# Interface mutations in a minibinder against DsbA

The target is disulfide bond formation protein DsbA from Massilia: MPAIVSIHQDDHMIGSRDATIVLIEYGDYQCPYCRRAHAAVKHLQRRLGKQLLFAYRHFPLTNMHPYAEMAAEAAEAAGVQGRFWDMHDALFALQPQFGPHLVADLADRMEIDHDQLLDDLKRRRFQPVVERMAAEGTHLGAARTPTFFINGERHTGDSDEASLATAIMRFVA

The starting design is an 83-residue minibinder: SKLEKIMKELIKERSKYYDEADAKFEEKKAKIAEKYAGPVEDPKKRKEQRKKFLDEVFKEADNLDKIWDELEKEYKRKLKERQ

This is the structural model for those sequences.
Amino acid sequence: MPAIVSIHQDDHMIGSRDATIVLIEYGDYQCPYCRRAHAAVKHLQRRLGKQLLFAYRHFPLTNMHPYAEMAAEAAEAAGVQGRFWDMHDALFALQPQFGPHLVADLADRMEIDHDQLLDDLKRRRFQPVVERMAAEGTHLGAARTPTFFINGERHTGDSDEASLATAIMRFVA
Amino acid sequence: SKLEKIMKELIKERSKYYDEADAKFEEKKAKIAEKYAGPVEDPKKRKEQRKKFLDEVFKEADNLDKIWDELEKEYKRKLKERQ
């Protein structure tokens, strides 16, 4: 088990690379617990500001969630057009009411190339990236979604704001 | 620490308001989904309805963000007061 789960240069991240707290999430856009965790992370970002570096990695539960992998691929496709976090937030806001058609319509709302997004999804351009993230998550001890790592250490408590904040305080002292 | 205890108390206090706002958003989203759930055989009309569905959901998501912003401002204000 690695002592520190480190940020990759290819990670989708928000915050300062000099932040004292690095929060990494392995998540699934169709997971209801990940929907609640999305709200908790938003609250932490508001409170901690640049003291928090947040990264999101894909861990779609494909056996349970028929559109989770497609949603992850859509976020990656939006990412190469500069809109990863816009798509990320939109997918959780729409849960559970999204499918292939709604995801494509989101491209128009965030000013990305609709036809390119649709082609990326049809060609499965980002499936290998999503698969690698999920395999990495399994290797690092992610067994469910969401799984959080705080400064490299796997978080074993609940994923609400209060539980994450409590765990974060241990690294600030 | 005393600061940690104060922060935990304030987060717990405001979490009820967060939970209420989130629950209202989910309730509104479900009603919006029901509003647009009927069968629509015309593909152009169905796409138009998807656009309206998205517009309404994201309007409510924007409202939720505003509530979250106000609750965070209140938290920061109360934390300063108790320091």
């Amino acid at each position: 088990m690695p002592a520190i789960v480190s940020i990759h240069q290819d990670d989708h991240m928000i915050g300062s690379r000099d932040a004292t707290i690095v929060l990494i999430e392995y998540g699934d856009y169709q997971c209801p617990y990940c929907r609640r965790a999305h709200a908790a992370v938003k609250h932490l970002q508001r409170r901690l500001g640049k003291q928090l570096l947040f990264a999101y990695r894909h861990f779609p539960l494909t056996n349970m969630h028929p559109y989770a992998e497609m949603a992850a691929e859509a976020a990656e496709a939006a990412g190469v057009q500069g809109r990863f976090w816009d798509m990320h937030d939109a997918l959780f806001a729409l849960q559970p009411q999204f499918g292939p058609h709604l995801v494509a319509d989101l491209a128009d709302r965030m000013e990305i190339d609709h036809d390119q997004l649709l082609d990326d999804l049809k060609r499965r351009r980002f499936q290998p990236v999503v698969e690698r993230m999920a395999a990495e998550g399994t290797h690092l001890g992610a067994a469910r979604t969401p799984t959080f790592f705080i400064n490299g250490e796997r978080h074993t408590g609940d994923s609400d704001e209060a539980s994450l904040a409590t765990a974060i305080m241990r690294f600030v002292a | 620490s005393k600061l940690e205890k104060i922060m935990k108390e304030l987060i717990k206090e405001r979490s009820k308001y967060y939970d209420e706002a989130d629950a209202k958003f989910e309730e509104k989203k479900a009603k919006i989904a029901e509003k647009y759930a009927g069968p629509v055989e015309d593909p152009k009309k169905r796409k138009e309805q998807r656009k309206k569905f998205l517009d309404e959901v994201f309007k409510e998501a924007d409202n939720l963000d505003k509530i979250w912003d106000e609750l965070e401002k209140e938290y920061k204000r109360k934390l300063k007061e108790r320091q």

The binder's two helices span a largely helical site. Helix 1 meets the target around Ala162 and Met169, helix 2 covers its Leu94, Leu102 and Leu106, and both reach a basic stretch from its Arg35 to Arg47. Structures and outcomes alike are computational predictions, not measurements. Each trial mutates the baseline, the best binder so far.

## The ends of helix 1 and the charged contacts

The first trial combines K8L and A33I, and predicted affinity increases. Binder Lys8 only grazes the target's Thr166, whereas leucine lies against Ala165, Thr166 and Met169, plausibly suiting this mostly nonpolar surface. Binder Ile33 touches the target's Gln97, as alanine does. Both mutations enter the baseline, with their individual shares unresolved.

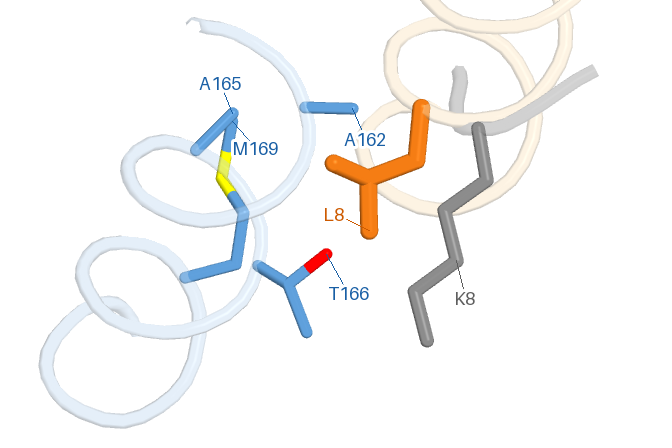
K8L beside target Ala162, Ala165, Thr166 and Met169, with the old side chain gray, the new one orange and target residues blue. In every panel, a dashed line is a polar contact in that particular model; the discussion ignores those that don't recur across predictions.

E26Y with E72D is predicted to be harmless, and the baseline stands. In helix 1, Tyr26 trades a salt bridge to target Arg35 for packing against it. In helix 2, the shorter Asp72 keeps the bridge to target Arg47 and adds one to Arg46.

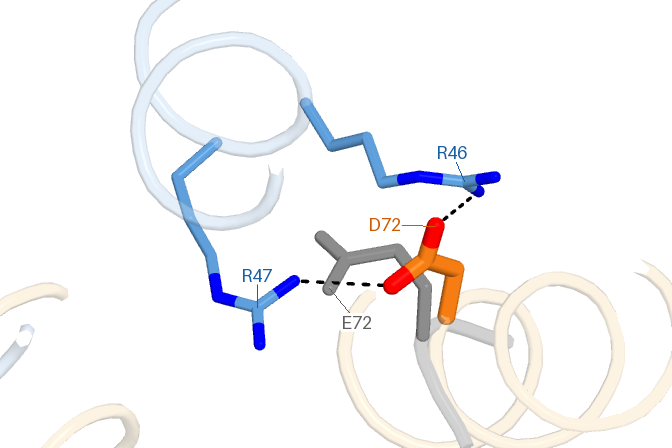
E72D with target Arg46 and Arg47.

Predicted affinity holds steady with L8I and R50K, so neither is kept. Binder Ile8 covers the same surface as leucine. In helix 2, Lys50 preserves the salt bridge to target Asp105 but gives up arginine's contact with His101 and Leu102.

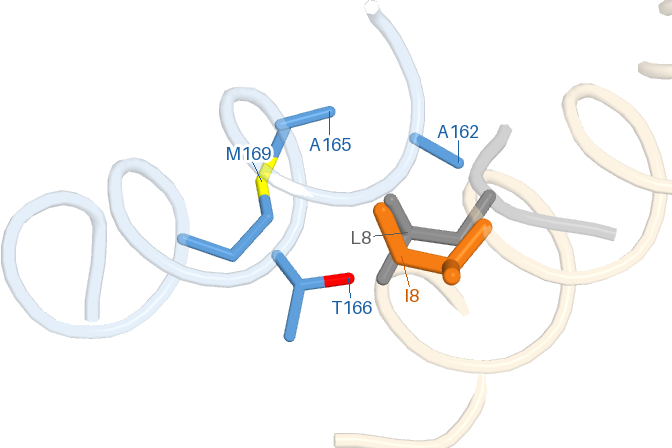
L8I with target Ala162, Ala165, Thr166 and Met169.

## Nonpolar and aromatic contacts along both helices

A61I, in helix 2, leaves predicted affinity about level and is not adopted. Isoleucine makes firmer contact with target Ala93 than alanine does, but binder Phe58 loses the target's Ala90 and Leu94, which may cancel any gain.

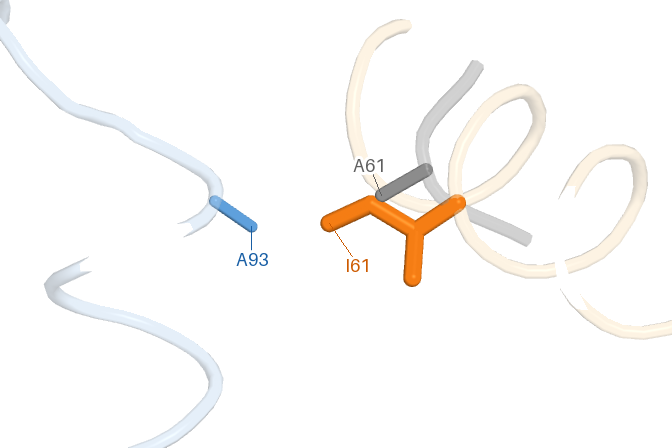
A61I with target Ala93.

The next trial, I33T, is predicted to be harmless and leaves the baseline in place. Threonine rests against target Gln97 just as isoleucine does. This tolerance suggests, without proving, that Leu8 is the more useful of the first trial's mutations.

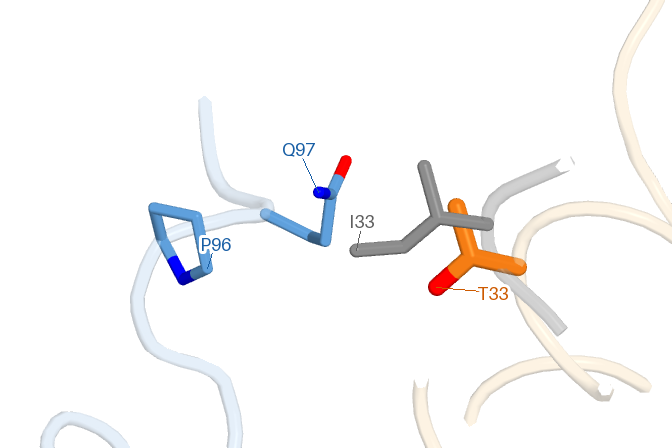
I33T with target Pro96 and Gln97.

With Y75H, late in helix 2, predicted affinity hardly moves. Either ring lies against target Arg47, and binder Trp68 gains a hydrogen bond to target His43 without evident benefit. The baseline keeps tyrosine.

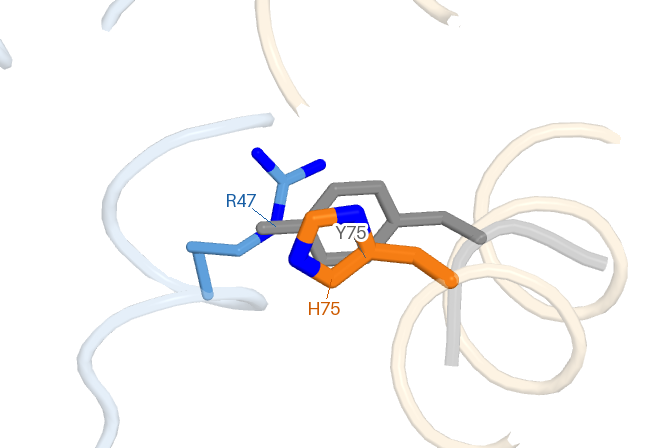
Y75H with target Arg47.

L8F together with V57F is predicted to be harmful, and both are discarded. Binder Phe8 leaves the target's Thr166 and reaches Leu48, Ile168 and Val172. In helix 2, Phe57 presses on target Ala93 and Leu94, which valine only brushes. Meanwhile, binder Ile11, Phe53 and Phe58 lose contact with target Ala162, Gln97 and Leu94, respectively. The added bulk may disturb the fit, though either ring could be responsible.

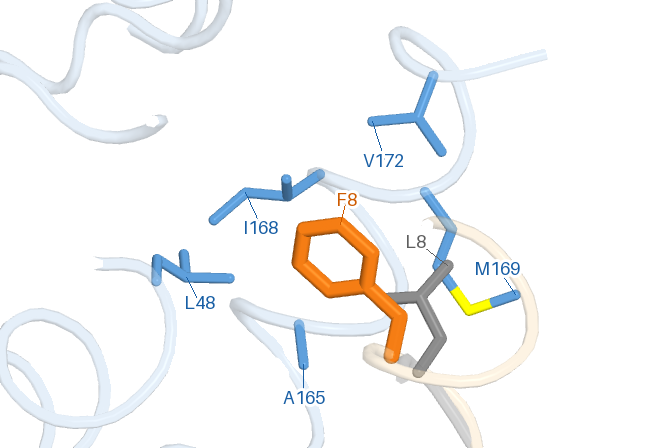
L8F, with the old binder laid onto the new pose, beside target Leu48, Ala165, Ile168, Met169 and Val172.

W68Y, in helix 2, brings no clear change in predicted affinity and is set aside. Tryptophan spans target Ala39, Lys42, His43 and Arg46. The smaller tyrosine retains only His43 and Arg46, which apparently suffices.

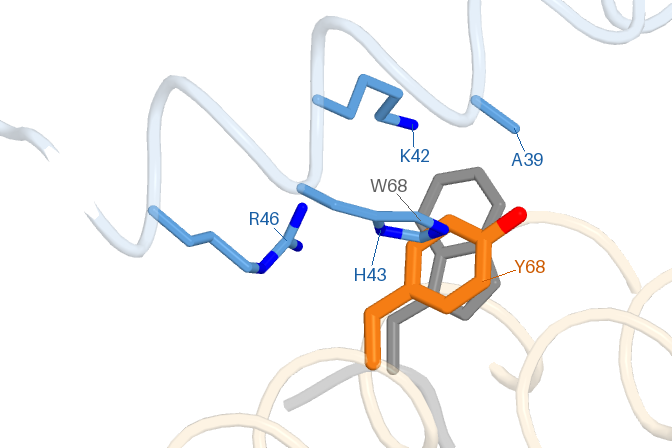
W68Y with target Ala39, Lys42, His43 and Arg46.

## The leucine patch and the start of helix 1

F53M, in helix 2, is predicted to be harmless, and the baseline is unchanged. Phenylalanine sits against target Gln97 and Leu102, while methionine only skims Leu94 and Leu102. The contacts do not explain why this looser fit is tolerated.

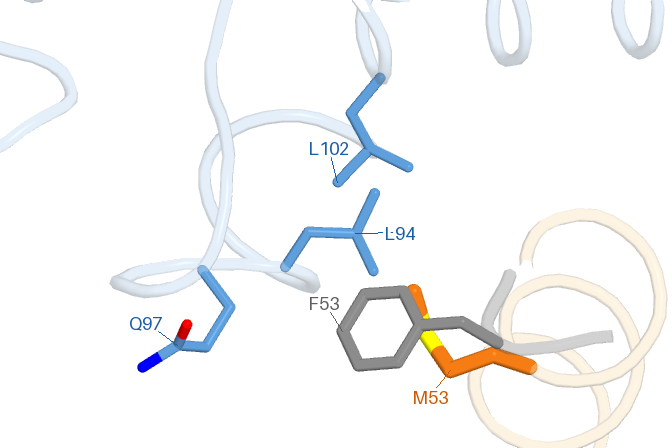
F53M with target Leu94, Gln97 and Leu102.

Predicted affinity is much the same after E4Q, which is not retained. Binder Glu4 lies against target Met169 and Val172. Glutamine stays against Met169 and hydrogen-bonds to the backbone of both, so the negative charge appears dispensable.

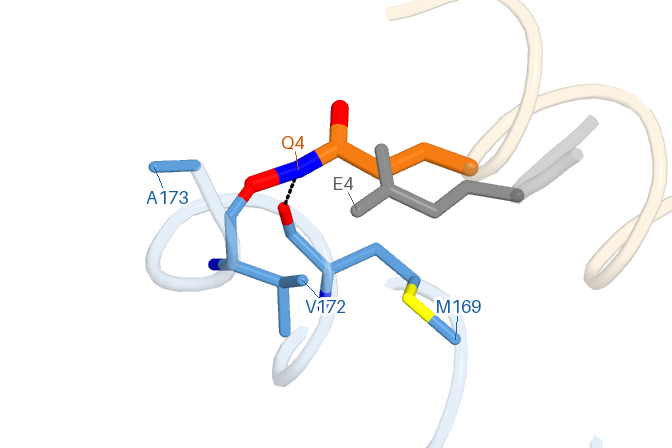
E4Q with target Met169, Val172 and Ala173.

When L8Y is paired with L54N, predicted affinity falls sharply, and the pair is dropped. Binder Tyr8 has only glancing contact with target Ala162 and Thr166, and neighboring binder Met7 loses the target's Met169. In helix 2, Leu54 nestles against target Leu94, Leu102 and Asp105, but polar asparagine scarcely engages them. Weakened hydrophobic packing on both helices is a likely cause, though the two effects cannot be separated.

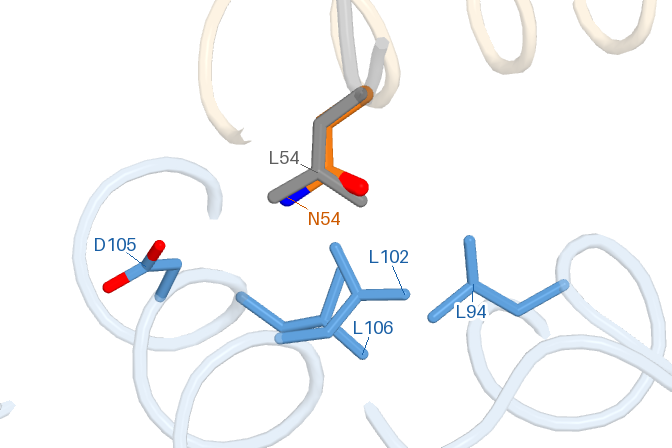
L54N with target Leu94, Leu102, Asp105 and Leu106.

## The basic stretch and the leucine patch

Y18E, in helix 1, is predicted to be helpful and joins the baseline. Tyrosine touches target His43 and hydrogen-bonds to Arg47. Glutamate keeps the His43 contact and forms a salt bridge with Arg47, despite lying near the target's like-charged Glu161. Binder Trp68 also gains a backbone hydrogen bond to target Arg46. A smaller polar side chain may pair better with this basic surface.

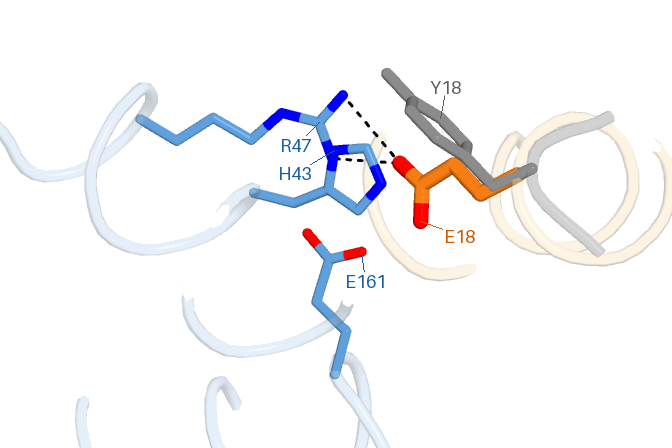
Y18E with target His43, Arg47 and Glu161.

Combining E18H and E72Q leaves predicted affinity essentially unchanged, and both glutamates stay in the baseline. Binder His18 hydrogen-bonds to target His43 and Arg47, while binder Gln72 hydrogen-bonds to target Arg47 and the Arg46 backbone. These bonds, and a salt bridge from binder Asp65 to target Arg46, may replace the lost bridges to Arg47. Charge alone is therefore unlikely to explain the Y18E gain.

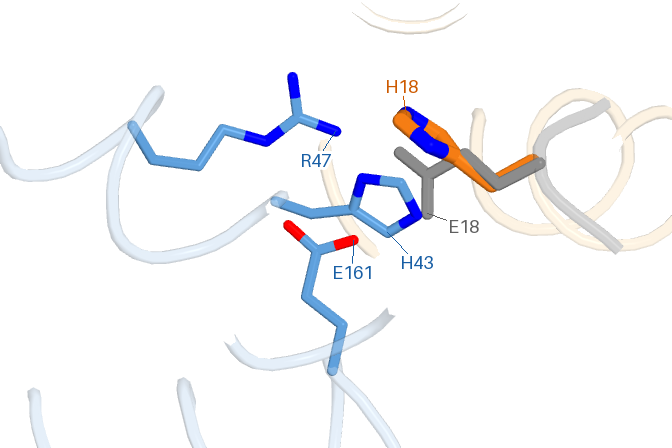
E18H with target His43, Arg47 and Glu161.

F53T is predicted to be very harmful and is rejected. In this baseline, binder Phe53 covers target Leu94, Gln97 and Leu102, whereas threonine makes no lasting contact. Binder Arg50 also loses target Leu102, and binder Glu18 loses its salt bridge. Since methionine is tolerated, the position probably needs a long or bulky nonpolar side chain, though not necessarily a ring.

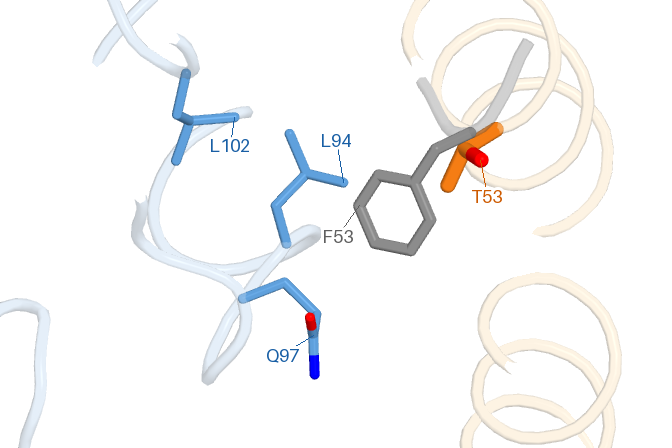
F53T with target Leu94, Gln97 and Leu102.

E72H has little effect on predicted affinity and is not carried forward. Histidine lies against target Arg46 and Arg47 without glutamate's salt bridge, while binder Asp65 gains a bridge to Arg46. Position 72 again appears to need no negative charge.

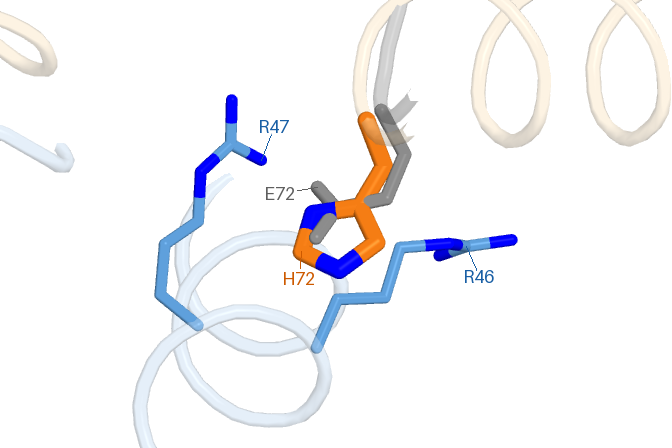
E72H with target Arg46 and Arg47.

## The complete interface

The best design carries K8L, Y18E and A33I, with higher predicted affinity than the start and a confidently modelled interface: SKLEKIMLELIKERSKYEDEADAKFEEKKAKIIEKYAGPVEDPKKRKEQRKKFLDEVFKEADNLDKIWDELEKEYKRKLKERQ

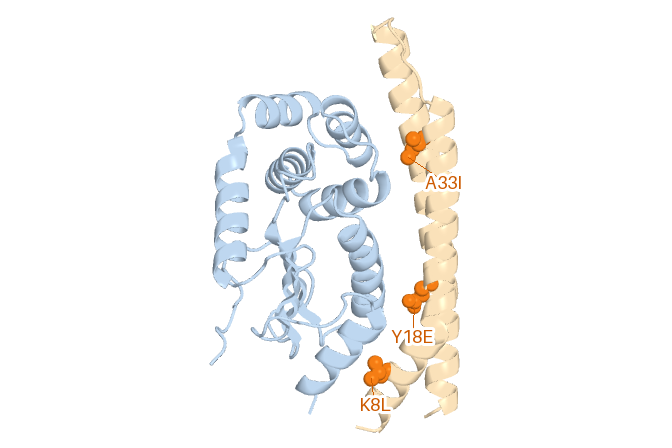
The final complex, with the target pale blue, the binder pale orange and side chains that differ from the start as orange spheres.

The predictions favor nonpolar side chains in two places. Binder position 8 suits leucine or isoleucine against target Ala165 and Thr166. Over the target's leucine patch, position 53 suits phenylalanine or methionine, alongside the binder's Leu54 and Phe58.

Facing target His43 and Arg47, the predictions prefer glutamate to tyrosine at binder position 18, and histidine also serves when paired with Gln72. Binder positions 68 and 75 accept smaller rings, and positions 4, 33 and 72 tolerate the polar alternatives tried.

The clearest single mutation to avoid is threonine at position 53. The predictions also disfavor aromatic residues at position 8 combined with Asn54 or Phe57, although none of these is tested alone.